The target is a reverse transcriptase domain-containing protein from Endopterygota.

Target sequence: MARTATAKLIKIWKDRTITRNTKLRLVNALIFPIATYAAETWTLKKIDRSKIEAFEMWVYRRILRVSWTEHRTNLSILEELHIKDRLLKKVNQAYLTYFGHIARRTGTMELLVVEGKVEGRRPRGRSPIRWVDQMKSLVGKSLHEAVHTAQDRSQWRQQTNII

Starting binder: SSEEHEEFLQELAKKFKKALKKARKIIEKGNFEELEKFGEKFVEKYGFPDDDDDDDDDDKRMENLLKISESFLEFVLSQ

The two are predicted to dock like this:
């Protein structure tokens, strides 16, 4: 039973009469959500962000059947497919939404005290980028400011939409 | 036919929406270790291309991504 659906998806993907818009709908409904599910819990390194963007462009080039010999830029591909929101932007928005959820659930002062103490005791010289550091980079706020802003769902949503 | 394909994709997308909503609820409750392991395995095995890809590998990679979509559905709904 499940094998029939996979075979049909592969047949649809390979069918040259299927429009680009239909293939984009398939990708947005199935491929991208699977590739990035639970991404809000990830601590993304610089390399991981580049990989997400490369994957997105690889998918778009498959939709357009662009060969490497055409020397198409990523910008020209995005313009041809009318892509408005990049995949990484969606990942970052999901992360910030989740951050706001946690910040509201755990209380402002207790979270700030705990995070402040943990950050002050980080192992020297070898600490990787931490999950919270992503928020600071994305919104340009200290942890204290961000947790305070997150208590107001409307204000936090505005902040998340700006990025 | 194009209409048959659209109906099939719409039904499948509805099932995936349900699975993604369930996965989001699991994540919000903090019980996401199994979902995270699945995502790491997905990325490691099927996800992000290396610069060494050729066209034949690309076609197979897309087929594998489509194959994993059913595995994702079954995995999440069983949680």

Every structure and effect described here is computed, by comparing predicted complexes, and none has been measured.

## Phe16Leu and Leu66Lys

Q: The binder's Phe16 rests against target Leu30 and Ile34, and its Leu66 against target Leu9, Ile10 and Trp13. What do Phe16Leu and Leu66Lys do together?

A: Predicted affinity falls steeply, and the complex can no longer be modelled reliably. Burying a charged lysine among hydrophobic side chains is probably costly, although the smaller leucine may contribute too. The parent sequence stays.

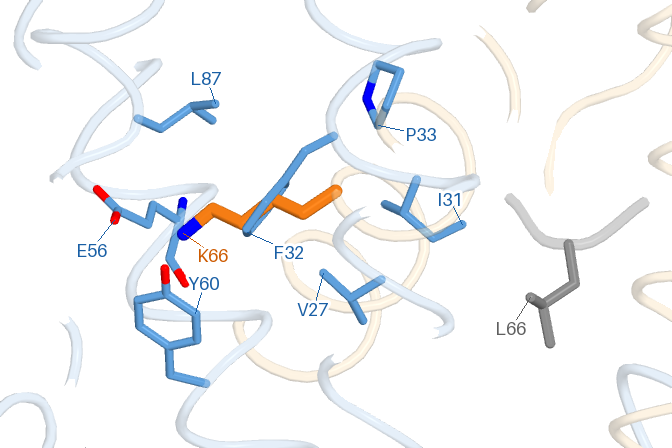
Leu66Lys laid onto the parent's pose near target Ile31, Phe32 and Pro33, with the old side chain gray, the new one orange and target residues blue. The close-ups each come from a single predicted structure, whose polar contacts are dashed; only those that persist from model to model count as bonds in the text.

## Leu9Val and Ile27Arg

Q: In the binder's first helix, Leu9 touches target Ile12 and Leu26, while Ile27 touches target Ala38 and Tyr98. How do Leu9Val and Ile27Arg fare?

A: The pair is predicted to strengthen binding and enters the parent sequence. Val9 meets target Thr22, Arg25 and Leu26. Arg27 lies against target Tyr37 and forms a salt bridge with target Glu40, while the binder's backbone loses its hydrogen bonds to that tyrosine. The new charge pair is a plausible source of the gain, but neither mutation is tested alone.

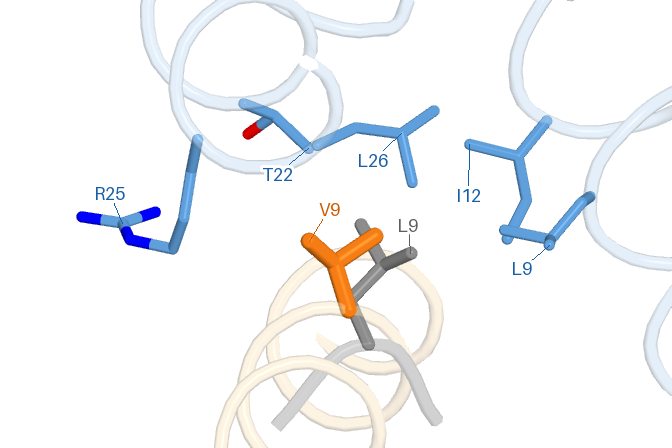
Leu9Val with target Ile12, Thr22, Arg25 and Leu26.

## His5Ala

Q: Near the binder's N-terminus, His5 contacts target Ile12 and Ile18. What happens with His5Ala?

A: Predicted affinity increases, and Ala5 is carried forward. It keeps only the Ile12 contact, so added packing here does not explain the result. Alanine favors helices, and may suit this nonpolar spot better than a polar ring does.

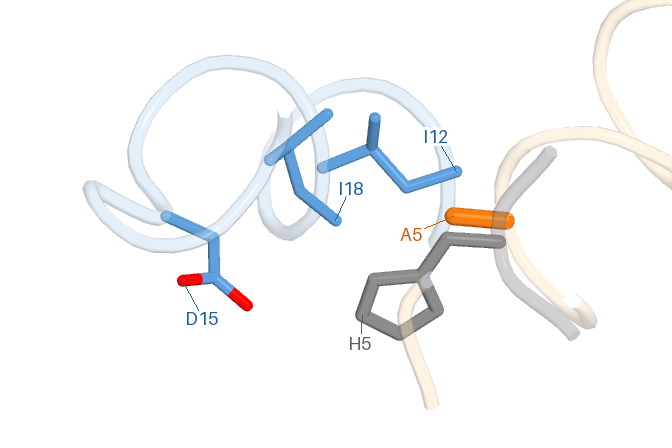
His5Ala with target Ile12, Asp15 and Ile18.

## Tyr46His

Q: Tyr46, in the binder's second helix, has no lasting contact with the target. Does Tyr46His make a difference?

A: Predicted affinity is essentially unchanged, so tyrosine stays. His46 reaches target Trp58, but small losses elsewhere, including binder Leu66's contact with target Ile31, may offset that.

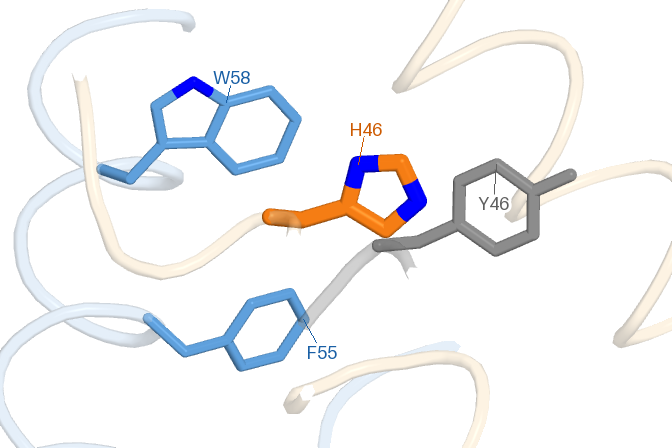
Tyr46His, with the old binder laid onto the new pose, beside target Phe55 and Trp58.

## Arg27Asp and Leu66Val

Q: Binder Arg27 now touches target Tyr37, Thr41 and Tyr98 and pairs with Glu40. Binder Leu66 sits among target Leu9, Ile10, Leu26 and Ile31. What follows from Arg27Asp with Leu66Val?

A: This candidate is expected to reduce affinity greatly and is dropped. Asp27 hydrogen-bonds to target Tyr37, but the salt bridge is gone and a negative charge now lies near Glu40. Val66 reaches only target Thr6 and Leu9, probably underfilling its hydrophobic site. Either change could account for the loss.

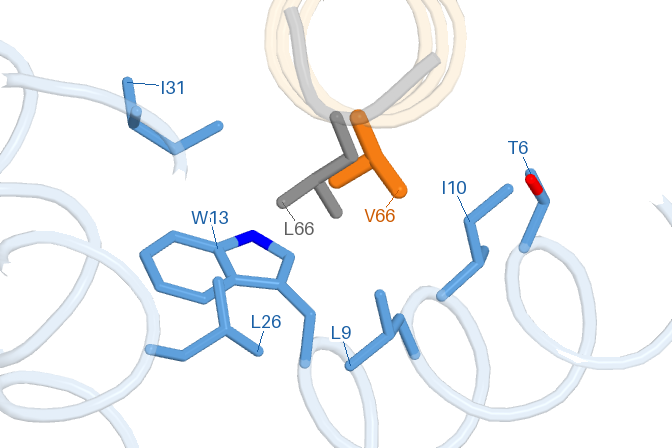
Leu66Val with target Thr6, Leu9, Ile10, Trp13, Leu26 and Ile31.

## Glu6Pro and Phe72Thr

Q: Binder Glu6 hydrogen-bonds to target Thr22 and forms a salt bridge with Arg25. In the binder's third helix, Phe72 leans on target Ile34 and Tyr37. What about Glu6Pro plus Phe72Thr?

A: The combination is predicted to be very harmful, leaving no trustworthy binding mode, and is set aside. Proline cannot make glutamate's polar contacts and tends to disrupt helices, while threonine offers far less nonpolar surface than phenylalanine. Both are likely liabilities.

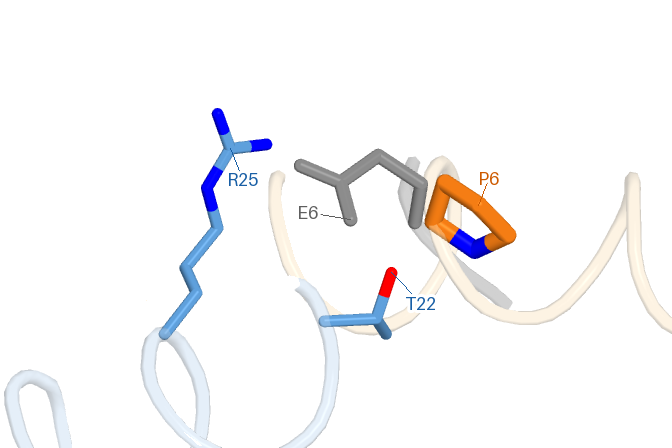
Glu6Pro with target Thr22 and Arg25.

## Tyr46Ile and Gly47Ile

Q: Binder Tyr46 holds no consistent target contact, and its neighbor Gly47 only grazes target Phe55. How does the binder respond to Tyr46Ile and Gly47Ile?

A: Predicted affinity rises, and both mutations join the parent sequence. Ile46 settles against target Phe55, and Ile47 brushes target Lys51. Extra aliphatic surface near that aromatic ring may be what helps, though the two contributions cannot be separated.

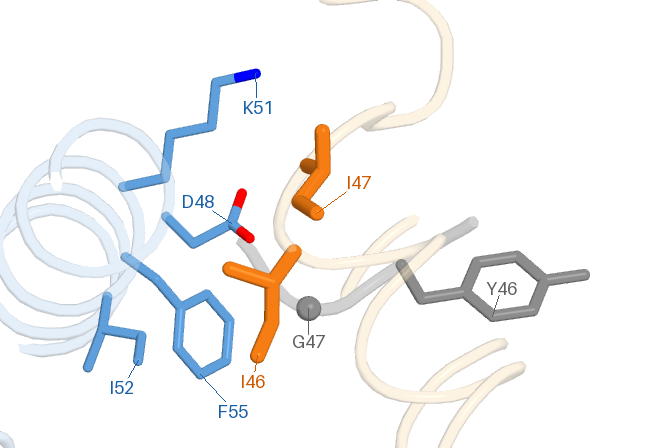
Tyr46Ile and Gly47Ile, with the old binder laid onto the new pose, near target Asp48, Lys51, Ile52 and Phe55.

## Val43Leu

Q: Val43, in the binder's second helix, touches target Trp42. What is the effect of Val43Leu?

A: The mutation is predicted to be harmless, with no clear benefit, and the parent sequence stands. Leu43 keeps Trp42 and also reaches target Ala38 and Ala39. The site apparently has room for either side chain.

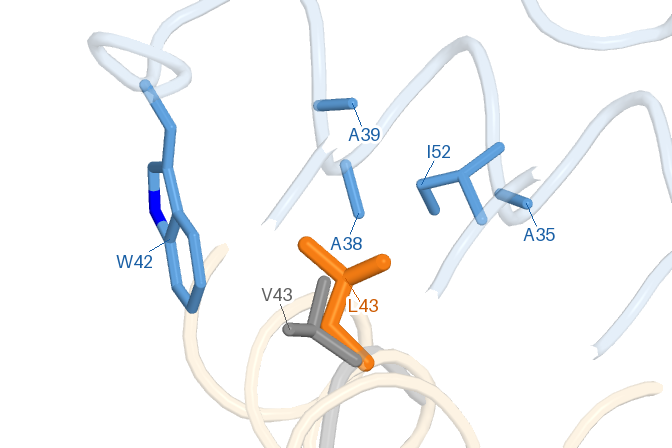
Val43Leu with target Ala35, Ala38, Ala39, Trp42 and Ile52.

## Glu28Thr and Glu74Ile

Q: Binder Glu28 makes glancing contact with target Arg105, and binder Glu74 touches target Ala2. Where do Glu28Thr and Glu74Ile lead?

A: Together they are predicted to weaken binding sharply, and neither is kept. The new residues touch the same partners, so local contacts do not explain the drop. Elsewhere, binder Arg27 and Glu36 lose their hold on target Thr41, and binder Leu12 leaves target Leu30, which may reflect a wider shift.

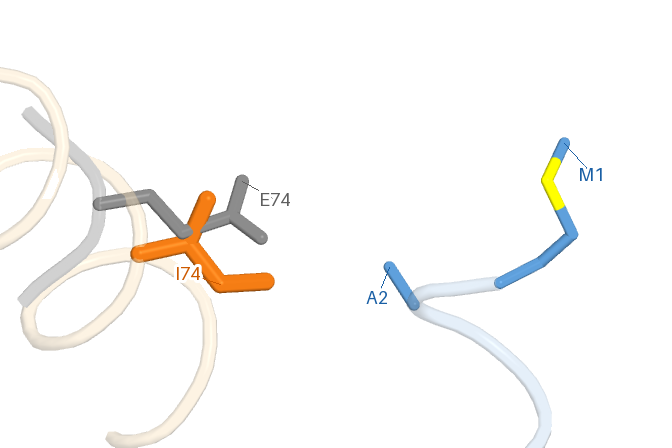
Glu74Ile with target Met1 and Ala2.

## Leu12His

Q: Leu12, in the binder's first helix, nestles against target Leu9 and Leu30. What does Leu12His do?

A: Predicted affinity decreases drastically, and no dependable complex emerges, so leucine remains. This time a single mutation is responsible. A polar ring probably fits poorly between two leucines, and it may also unsettle the binder's own fold.

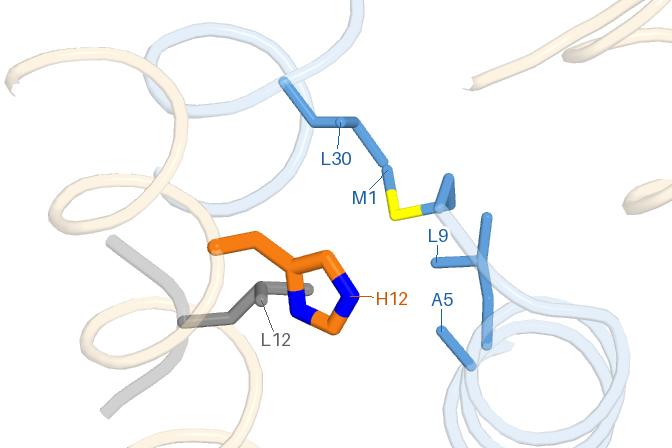
Leu12His with target Met1, Ala5, Leu9 and Leu30.

## Asp55Glu

Q: Asp55 lies in the binder's acidic loop, without a regular partner on the target. Does Asp55Glu matter?

A: Predicted affinity holds level, and the parent sequence is retained. Glu55 also stays clear of the target, so a longer side chain of the same charge presumably has little to act on.

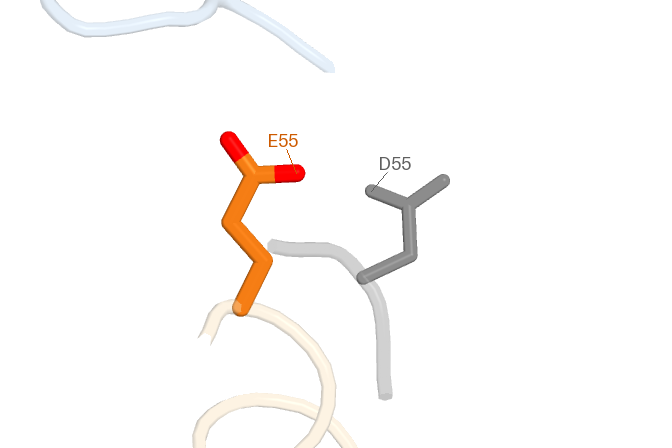
Asp55Glu, with the old binder laid onto the new pose and no target residue close enough to draw.

## Arg61Lys and Phe72Met

Q: Binder Arg61 lies against target Trp58, and binder Phe72 against target Ile34 and Tyr37. How do Arg61Lys and Phe72Met compare?

A: They are expected to reduce affinity and are not adopted. Both new residues keep the old partners, so the contacts alone give no clear explanation. Arginine's flat guanidinium group and phenylalanine's ring may fit the target's aromatic residues better than their flexible replacements do.

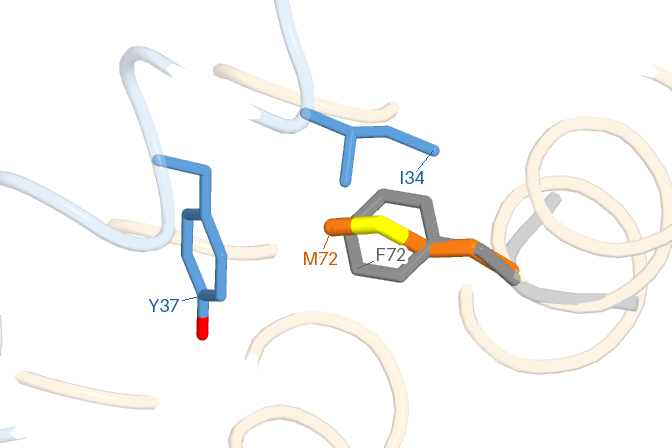
Phe72Met with target Ile34 and Tyr37.

## Pro49Ile

Q: Pro49, in the binder's loop, makes no persistent target contact in the current parent. What comes of Pro49Ile?

A: Binding is predicted to stay about the same, and proline is kept. Ile49 finds no stable partner either, so its hydrophobic surface probably goes unused.

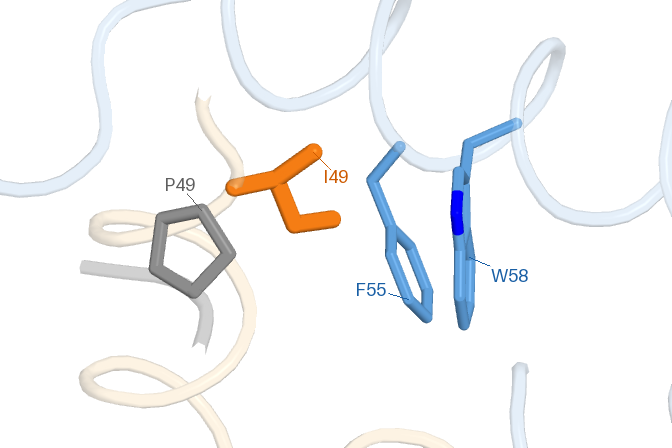
Pro49Ile with target Phe55 and Trp58.

## Arg24Val and Glu70Ala

Q: Binder Arg24 touches target Tyr37 and forms a salt bridge with Glu40. Binder Glu70 skims target Ala2, Ala5, Thr6 and Leu9. What results from Arg24Val with Glu70Ala?

A: Predicted affinity falls, and the candidate is discarded. Val24 no longer engages the target, while Ala70 touches only target Ala5. Losing a salt bridge to Glu40 is a likely cause, although the change at position 70 may share the blame.

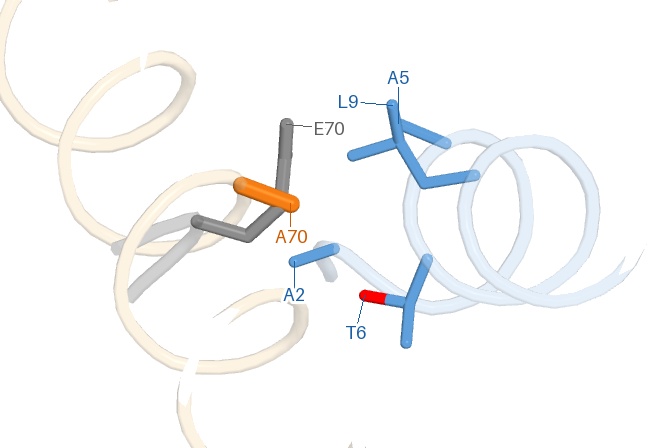
Glu70Ala with target Ala2, Ala5, Thr6 and Leu9.

## Lys67Glu

Q: Lys67, in the binder's third helix, rests on target Thr6. What does the charge reversal Lys67Glu bring?

A: It is predicted to be roughly neutral, so the parent sequence keeps lysine. Glu67 only brushes Thr6. Neither residue forms a salt bridge with the target, which may be why the charge matters little.

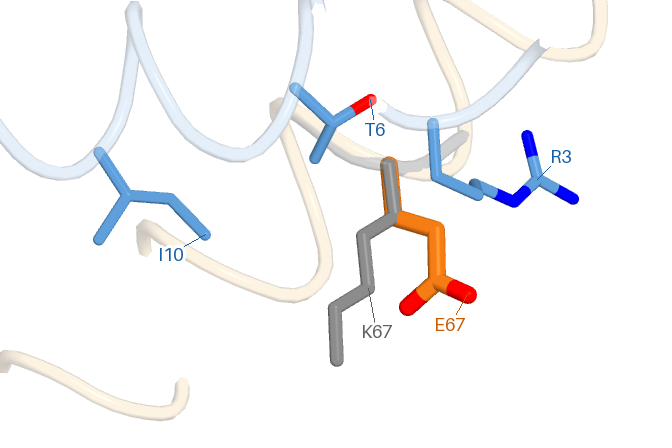
Lys67Glu with target Arg3, Thr6 and Ile10.

## Phe16Met and Val43Leu

Q: Binder Phe16 contacts target Leu30 and Ile34, and binder Val43 contacts target Trp42. What happens when Phe16Met accompanies Val43Leu?

A: The pair is expected to enhance affinity, and both are kept. Met16 retains the old partners and adds target Pro33, while Leu43 touches target Ala38 and Trp42. Binder Glu28 also gains a hydrogen bond to target His101. Val43Leu alone made little difference to this same parent, so Met16 probably drives the gain, perhaps because its long, flexible chain follows the nonpolar surface closely.

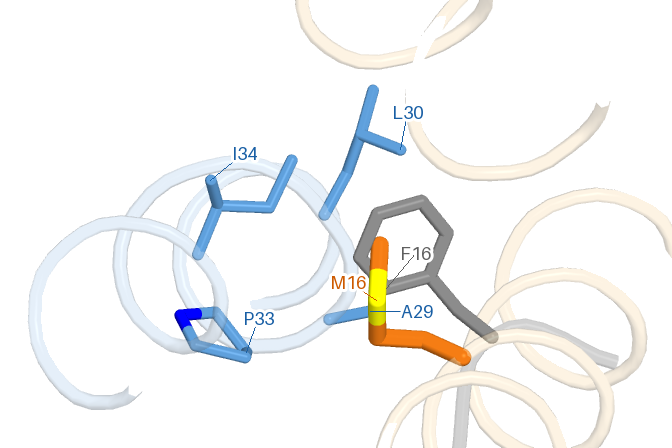
Phe16Met with target Ala29, Leu30, Pro33 and Ile34.

## What the target wants

The best design carries His5Ala, Leu9Val, Phe16Met, Ile27Arg, Val43Leu, Tyr46Ile and Gly47Ile. It has a confidently modelled interface and is predicted to bind far more strongly than the starting binder.

Final binder: SSEEAEEFVQELAKKMKKALKKARKIREKGNFEELEKFGEKFLEKIIFPDDDDDDDDDDKRMENLLKISESFLEFVLSQ

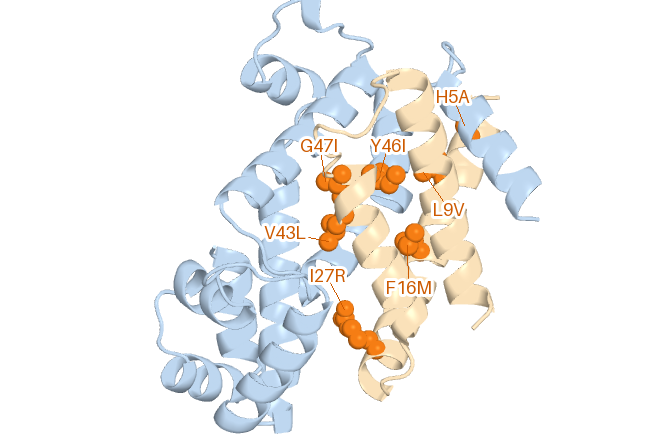
The whole final complex, with the target pale blue, the binder pale orange and the side chains that differ from the start as orange spheres.

The predictions favor hydrophobic binder residues along the target's nonpolar helical faces: a small alanine at 5 beside target Ile12, methionine at 16 over target Leu30, Pro33 and Ile34, leucine at 66 against target Ile10 and Trp13, and phenylalanine at 72 on target Ile34 and Tyr37. Isoleucines at 46 and 47 suit the area around target Phe55. Leucine at 12 is much preferred to histidine, even though its direct contacts fade in the final model.

Around that core, the predictions favor complementary charges. Binder Arg24 and Arg27 both pair with target Glu40, and binder Glu6 pairs with target Arg25. The target's Trp58 is covered by binder Asp58, Arg61 and Met62. Binder positions 49, 55 and 67 tolerate the substitutions tried, and 43 accepts valine or leucine.

The changes to avoid are polar or charged side chains at binder positions 12 and 66, smaller ones at 66 and 72, proline at 6, loss of either arginine facing target Glu40, and replacing Glu28 and Glu74 together. Apart from Leu12His, these warnings come from paired mutations, so the predicted cost of each one alone remains uncertain.